Side-chain choices for a minibinder against UreE

This site on the bacterial urease accessory protein UreE poses a problem of mixed chemistry. Charged side chains lie among a tyrosine, a proline, a leucine and several valines, and much of the surface is loop. A binder has to cover the nonpolar parts while leaving the polar groups with either water or a suitable partner.

The target sequence: MIKTYVVTHLRKMEEGIPEGLQVVDLPMTSEERTQVRRRLETPSGLVLNLALPTGTVLQPGQILCVVEGVAYRVVAAPEEVLVIYPRSLKEAAQVGHLIGNLHRPIDLSGEVIAILYDAALEERLRNLGLVVVREMRSFAKTPLPGHSH

The starting design, a 72-residue minibinder: GSNVSPEVIEDARGAAGFLALALGFSEAEARRVLEQVLAEDTATDAPDDENYVRIIRELARRLRELKARRAQ

Predicted complex (target, then binder):
């Protein structure tokens, strides 16, 4: 018998995890964290039916549910990114302008600029003389004014 | 001491300036941390870009650690 659980509401992040619960981490890429109306199989065999409002973005650390003593926690899965190391404010502005014109997600949560991997974009950035590194790491789309369009 | 090229050092000093702005440090503080990073770096024969990335990653890590300690 396959157990299912419907998630319609997120716990508040500040509530934390009740004591004594086993925690099961659910790795999700940045795109998967926006897919909040879908079926998700967990390692324990529990099937989660996510039915959250459109536009909800899951945050790393959020608890999706607590079922039979187990808290199911979202964590950021490593994914392929391009990390740009600007050497000046001018270079950072150049990158921000370029990526904005392409309407691509940008991660500004760190002290360097990250974008999701794209081979043509990597080549373009290198041709502009920018310092770029391809690596596996967590990615978090930065919410920017006007980006919701 | 670090044996990275003078161009890497100059680029890192520029980066320290904008990291200071971003993290709420004075330029002098960020430059001081950068000098410690350079002094402790085990220089390699790697390309300039790899050396630059290594230096900036360590600088950013230390500045974030300092910021976190100040918030306590």
């Amino acid at each position: 018998m396959i157990k299912t659980y419907v998630v319609t509401h997120l716990r508040k992040m500040e509530e934390g995890i009740p004591e004594g619960l086993q925690v099961v981490d659910l790795p999700m890429t940045s795109e998967e964290r926006t897919q909040v109306r879908r079926r998700l199989e967990t390692p324990s065999g529990l099937v989660l039916n996510l039915a959250l409002p459109t536009g909800t973005v899951l945050q790393p650390g959020q608890i999706l549910c607590v079922v039979e003593g187990v808290a199911y926690r979202v964590v950021a899965a490593p994914e392929e990114v391009l990390v740009i190391y600007p050497r000046s404010l001018k270079e950072a502005a150049q990158v921000g302008h370029l990526i904005g014109n392409l309407h691509r997600p940008i991660d500004l949560s760190g002290e360097v600029i990250a974008i999701l991997y794209d081979a043509a974009l990597e080549e373009r950035l290198r041709n502009l003389g920018l310092v770029v590194v391809r690596e596996m790491r967590s990615f978090a789309k930065t919410p920017l004014p006007g980006h919701s369009h | 001491g670090s044996n990275v090229s003078p161009e890497v050092i100059e680029d890192a000093r520029g980066a320290a300036g904008f990291l200071a702005l971003a993290l709420g440090f004075s330029e002098a503080e960020a430059r001081r941390v950068l000098e410690q990073v350079l002094a402790e770096d085990t220089a390699t024969d790697a390309p300039d870009d790899e050396n630059y990335v290594r230096i900036i990653r360590e600088l950013a890590r230390r500045l974030r650690e300092l910021k976190a300690r100040r918030a306590q």

The starting binder meets the target with its first and third helices. All structures and outcomes here are computed from models of the interface, and none is measured. Each mutant is made from the best design so far and compared with it.

1. Q: How does V53L, in the binder's third helix, fare? A: It is predicted to be damaging. Val53 rests against the target's Tyr85 and Val133, whereas the leucine mutant cannot be placed reliably on the target. Leucine is also nonpolar, but it is longer and branches farther from the backbone, so its shape may not suit the space. Valine stays.

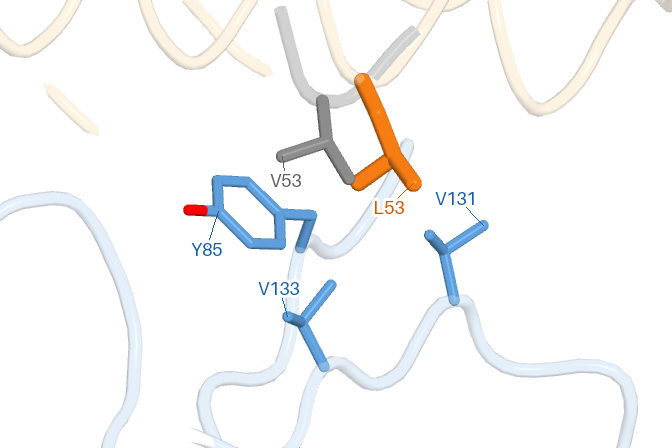
V53L beside target Tyr85, Val131 and Val133, with the old side chain in gray, the new one in orange and target residues in blue. Throughout, dashed lines are the polar contacts of just the one model drawn; a bond that most other predictions lack is treated as absent in the text.

2. Q: What does F18L do in the first helix? A: This mutation is predicted to be highly advantageous. Phe18 lies along the target's Pro86, Arg87, Ser88 and Leu89, and Leu18 keeps these contacts except for Arg87. A smaller aliphatic side chain may settle against this stretch more easily than a rigid ring. The mutant becomes the best design so far.

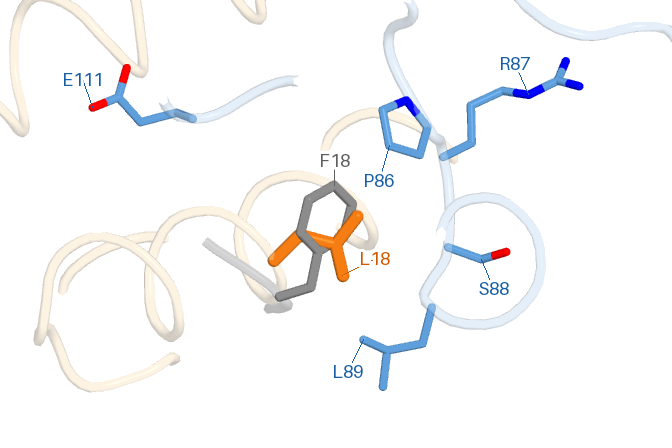
F18L with target Pro86, Arg87, Ser88, Leu89 and Glu111.

3. Q: What follows from D49R, a charge reversal in the third helix? A: The prediction is that it is severely damaging. Asp49 touches target Val131, while Arg49 loses that contact and sits near target Arg126. Repulsion between the positive charges is a likely cause, and a new salt bridge from binder Asp11 to target Arg87 does not make up the loss. Asp49 is retained.

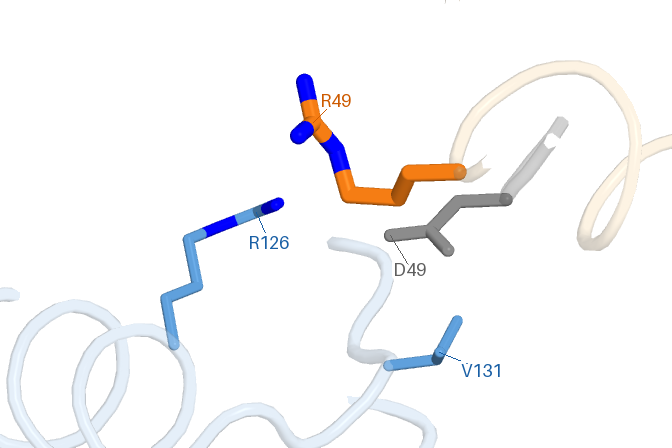
D49R near target Arg126 and Val131.

4. Q: How does V53D, which puts an acid in the third helix, compare? A: It is predicted to be very damaging. The modelling finds no dependable arrangement to replace the one in which valine meets target Tyr85 and Val133. Burying a carboxylate against those side chains would probably strip it of water with little in return. The mutation is dropped.

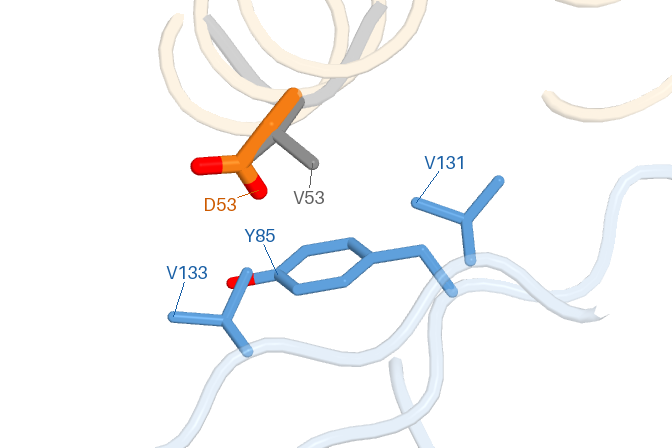
V53D laid onto the earlier design's pose, with target Tyr85, Val131 and Val133.

5. Q: What happens when D11E lengthens an acid in the first helix? A: A strongly damaging effect is predicted. Asp11 lies against target Arg87, and Glu11 keeps that contact while adding a salt bridge to the same residue. The contacts do not explain the result, a reminder that an extra ion pair need not improve a design. Aspartate remains.

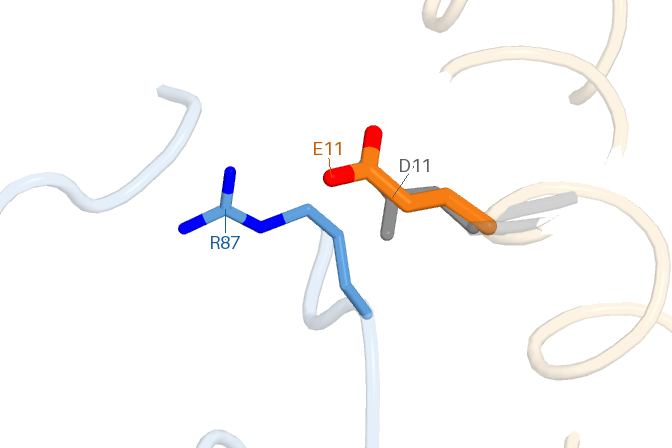
D11E next to target Arg87.

6. Q: What comes of A22I in the first helix? A: Isoleucine is predicted to be advantageous. Ala22 makes no consistent contact with the target, but Ile22 reaches target Glu111, although binder Leu18 loses touch with target Ser88. The larger side chain plausibly extends the interface by covering the glutamate's nonpolar stem. A22I is carried forward with F18L.

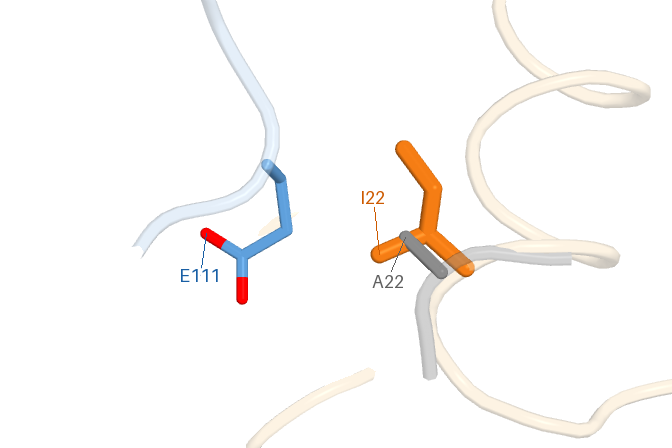
A22I beside target Glu111.

7. Q: How does the design respond to Y52F in the third helix? A: The mutation is predicted to be tolerated, with little change. Both rings sit against target Tyr85, Arg87 and Val131, but phenylalanine lacks the hydroxyl and loses the hydrogen bond to the backbone of target Pro86. This suggests that the ring contributes more than that bond does. The best design so far keeps Tyr52.

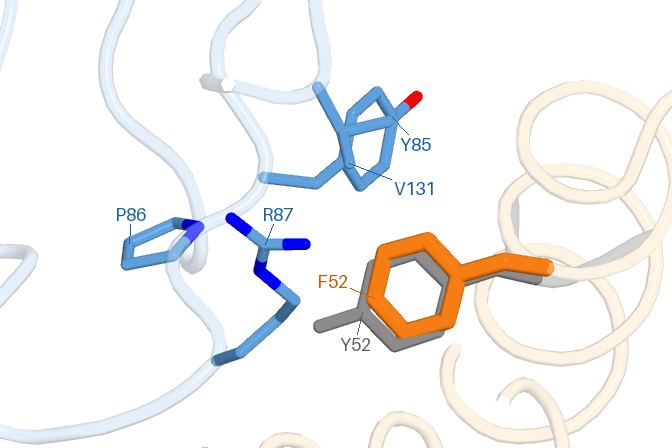
Y52F among target Tyr85, Pro86, Arg87 and Val131.

8. Q: What is the effect of R64F, farther along the third helix? A: It is predicted to be highly damaging. Arg64 lies against target Glu111 and forms a salt bridge with it, whereas the mutant's position on the target is uncertain. Phenylalanine cannot pair with a carboxylate, so the missing positive charge is a reasonable explanation. Arginine is kept.

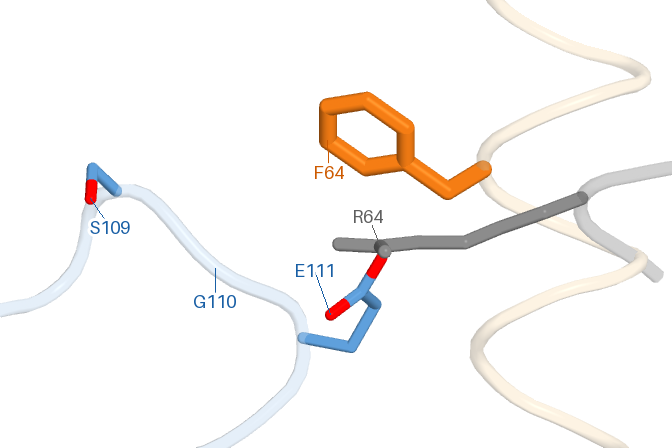
R64F with target Ser109, Gly110 and Glu111.

9. Q: What does I56Y do in the third helix? A: The prediction is an advantageous change. Ile56 contacts only target Tyr85. Tyr56 holds that contact, reaches target Pro86 and hydrogen-bonds to the backbone of target Glu111. Elsewhere, binder Leu18 regains target Ser88, and binder Ala60 meets Glu111. Tyrosine seems suited to spanning these loop segments, offering a ring for packing and a hydroxyl for the backbone. I56Y joins F18L/A22I in the best design so far.

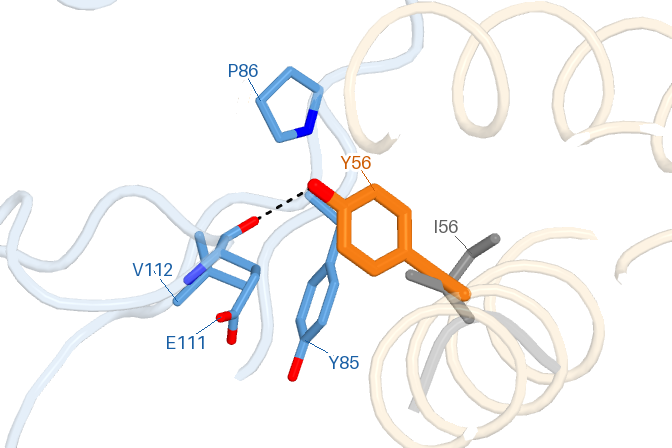
I56Y with target Tyr85, Pro86, Glu111 and Val112.

10. Q: How does R64K, an exchange of basic side chains, fare? A: Lysine is predicted to be tolerated, leaving the design about level. Like arginine, it rests against target Glu111 and makes a salt bridge there. Taken with R64F, this suggests that the position needs a flexible, positively charged side chain, and that either one serves. Arg64 stays.

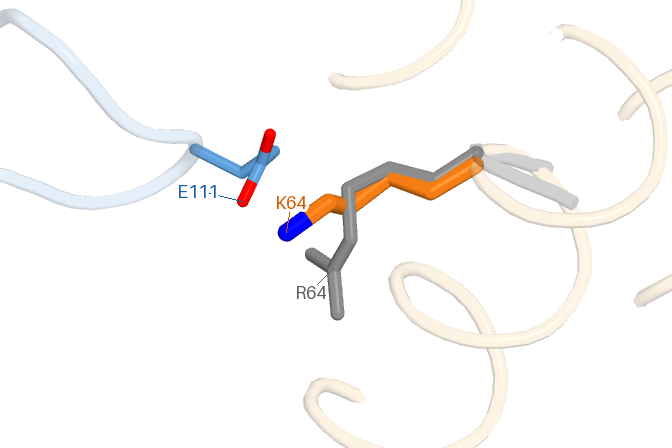
R64K next to target Glu111.

11. Q: What results from A15D in the first helix? A: It is predicted to be severely damaging. Ala15 only grazes target Pro86 and Arg87, and with aspartate the complex cannot be modelled with confidence. Although an arginine is nearby, there may be too little room for a larger, charged group so close to the loop. Alanine is retained.

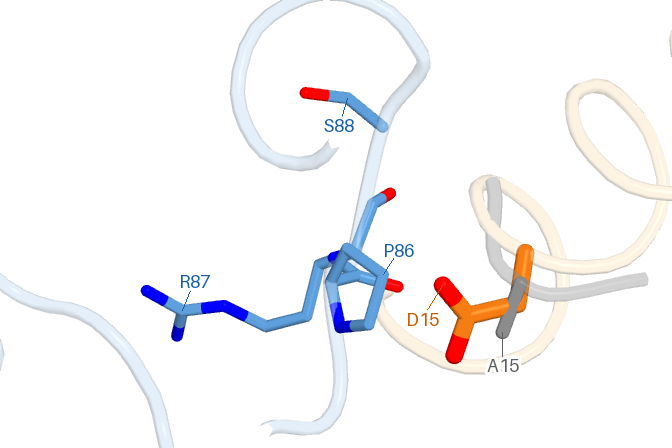
A15D near target Pro86, Arg87 and Ser88.

12. Q: What happens when G14Y adds a ring to the first helix? A: The mutation is predicted to be very damaging. Gly14 scarcely meets target Arg87 and Ser88. Tyr14 contacts both, along with target Leu89, and hydrogen-bonds to the Leu89 backbone. However, binder Leu18 loses target Ser88 and binder Tyr56 loses target Pro86, so the ring may make its own contacts by unseating others. Glycine remains.

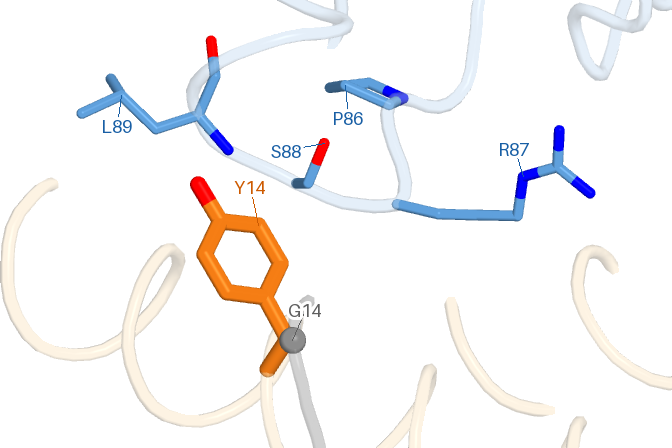
G14Y with target Pro86, Arg87, Ser88 and Leu89.

13. Q: How does L23F in the first helix compare? A: It is predicted to be tolerated, with no clear gain or loss. Either side chain lies against target Glu111. The mutant gains a hydrogen bond between the backbones of binder Ala15 and target Arg87, while binder Arg64 loses its packing against Glu111. These shifts may offset each other, and Leu23 is kept.

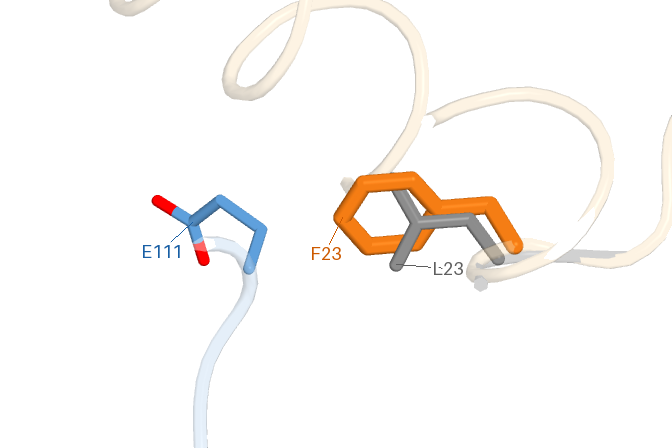
L23F beside target Glu111.

14. Q: What does I22M do in the same helix? A: Methionine is predicted to be tolerated and roughly equivalent. It touches target Glu111 just as isoleucine does. Since isoleucine outperforms alanine here, nonpolar reach appears to matter more than branching. The best design so far retains Ile22.

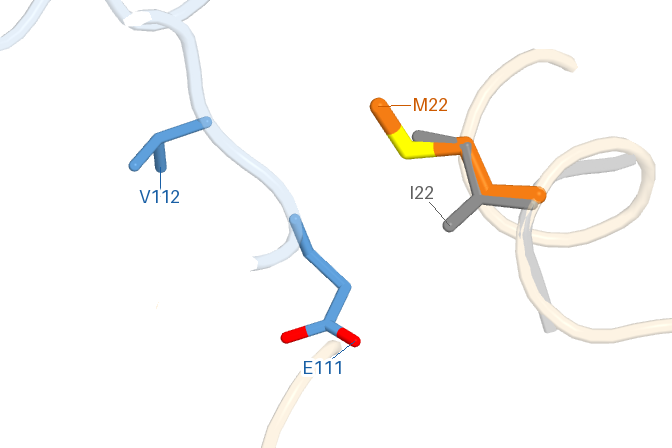
I22M with target Glu111 and Val112.

15. Q: What follows when D11A removes a charge from the first helix? A: The change is predicted to be tolerated and essentially neutral. Ala11 still touches target Arg87, so a negative charge seems unnecessary here. With aspartate and alanine level and glutamate far behind, side-chain length may be the limit, though the contacts do not show why. Asp11 stays.

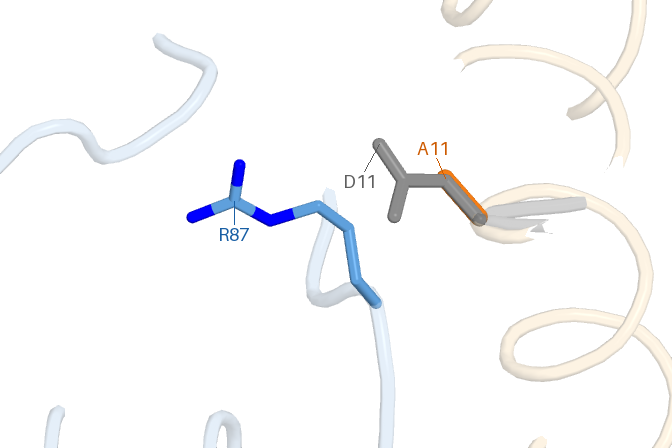
D11A next to target Arg87.

16. Q: What is the effect of Y52W, which enlarges a ring in the third helix? A: Tryptophan is predicted to be damaging. It keeps tyrosine's contacts with target Tyr85, Arg87 and Val131, but its hydrogen bond goes to the backbone of Tyr85 instead of Pro86. Because phenylalanine manages without the Pro86 bond, the bulk or shape of the indole is the likelier cause. The mutation is set aside.

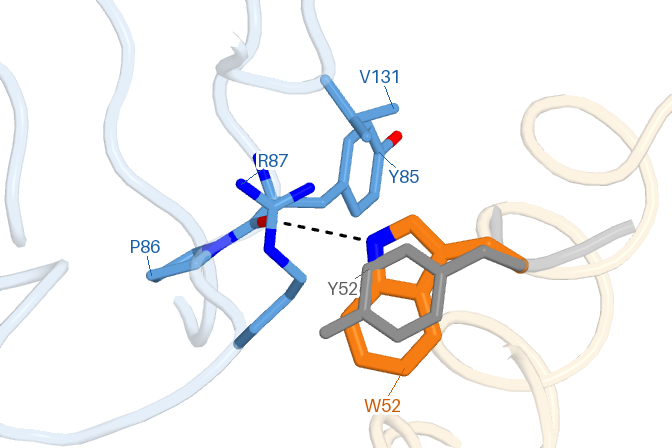
Y52W among target Tyr85, Pro86, Arg87 and Val131.

17. Q: How does the design respond to Y52E at the same position? A: A severely damaging outcome is predicted. Glu52 only brushes target Arg87 and Val131, giving up the Tyr85 contact and the Pro86 hydrogen bond. Binder Leu18, Ile22 and Asp49 also lose target Leu89, Glu111 and Val131, respectively, although binder Asp11 gains a salt bridge with Arg87. Such widespread losses suggest that the ring helps seat both helices. Tyr52 is kept.

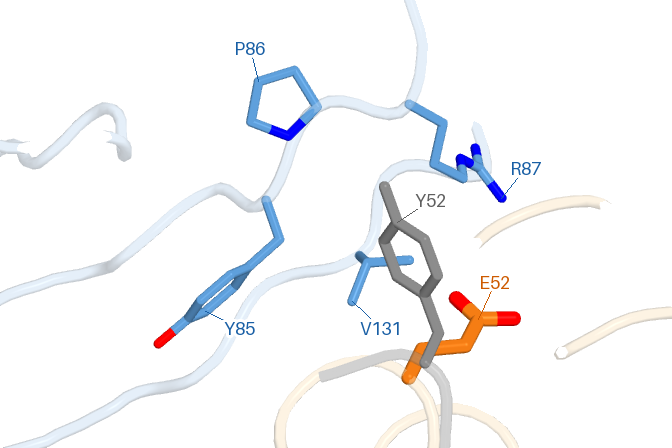
Y52E with target Tyr85, Pro86, Arg87 and Val131.

The best design overall carries F18L/A22I/I56Y. It is predicted to be highly advantageous relative to the start, and its interface is modelled with confidence.

Its sequence: GSNVSPEVIEDARGAAGLLALILGFSEAEARRVLEQVLAEDTATDAPDDENYVRIYRELARRLRELKARRAQ

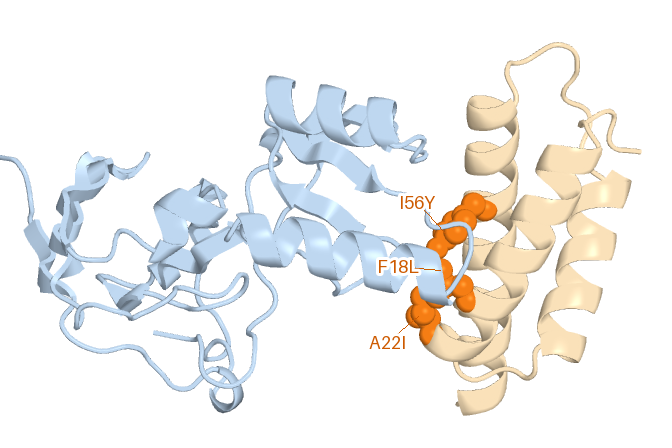
The whole final complex, with the target in pale blue, the binder in pale orange and the side chains changed by F18L/A22I/I56Y as orange spheres.

What this target wants from a binder, according to the predictions, is well-fitted packing along its Tyr85 to Leu89 stretch and around its Glu111. On the binder's third helix, they favor tyrosine or phenylalanine at 52, compact valine at 53, and tyrosine at 56 to link target Tyr85 and Pro86 with the Glu111 backbone. Arginine or lysine at 64 pairs with that glutamate's charge. Binder Arg57 hydrogen-bonds to target Tyr85 and forms a salt bridge with target Glu135, though no mutant tests its importance.

On the first helix, the predictions favor leucine over phenylalanine at 18, where it meets target Pro86, Ser88, Leu89 and Ala92 in the final model. Sizeable nonpolar side chains suit the positions facing target Glu111: isoleucine or methionine at 22, and leucine or phenylalanine at 23. Small residues are preferred near target Arg87, with aspartate or alanine at 11, glycine at 14 and alanine at 15.

The predictions disfavor acids at binder positions 15, 52 and 53, glutamate at 11, a positive charge at 49 near target Arg126, and a ring in place of the charge at 64. They also disfavor extra bulk at 14, 52 and 53, and they favor keeping the existing fit over adding a contact that disturbs it.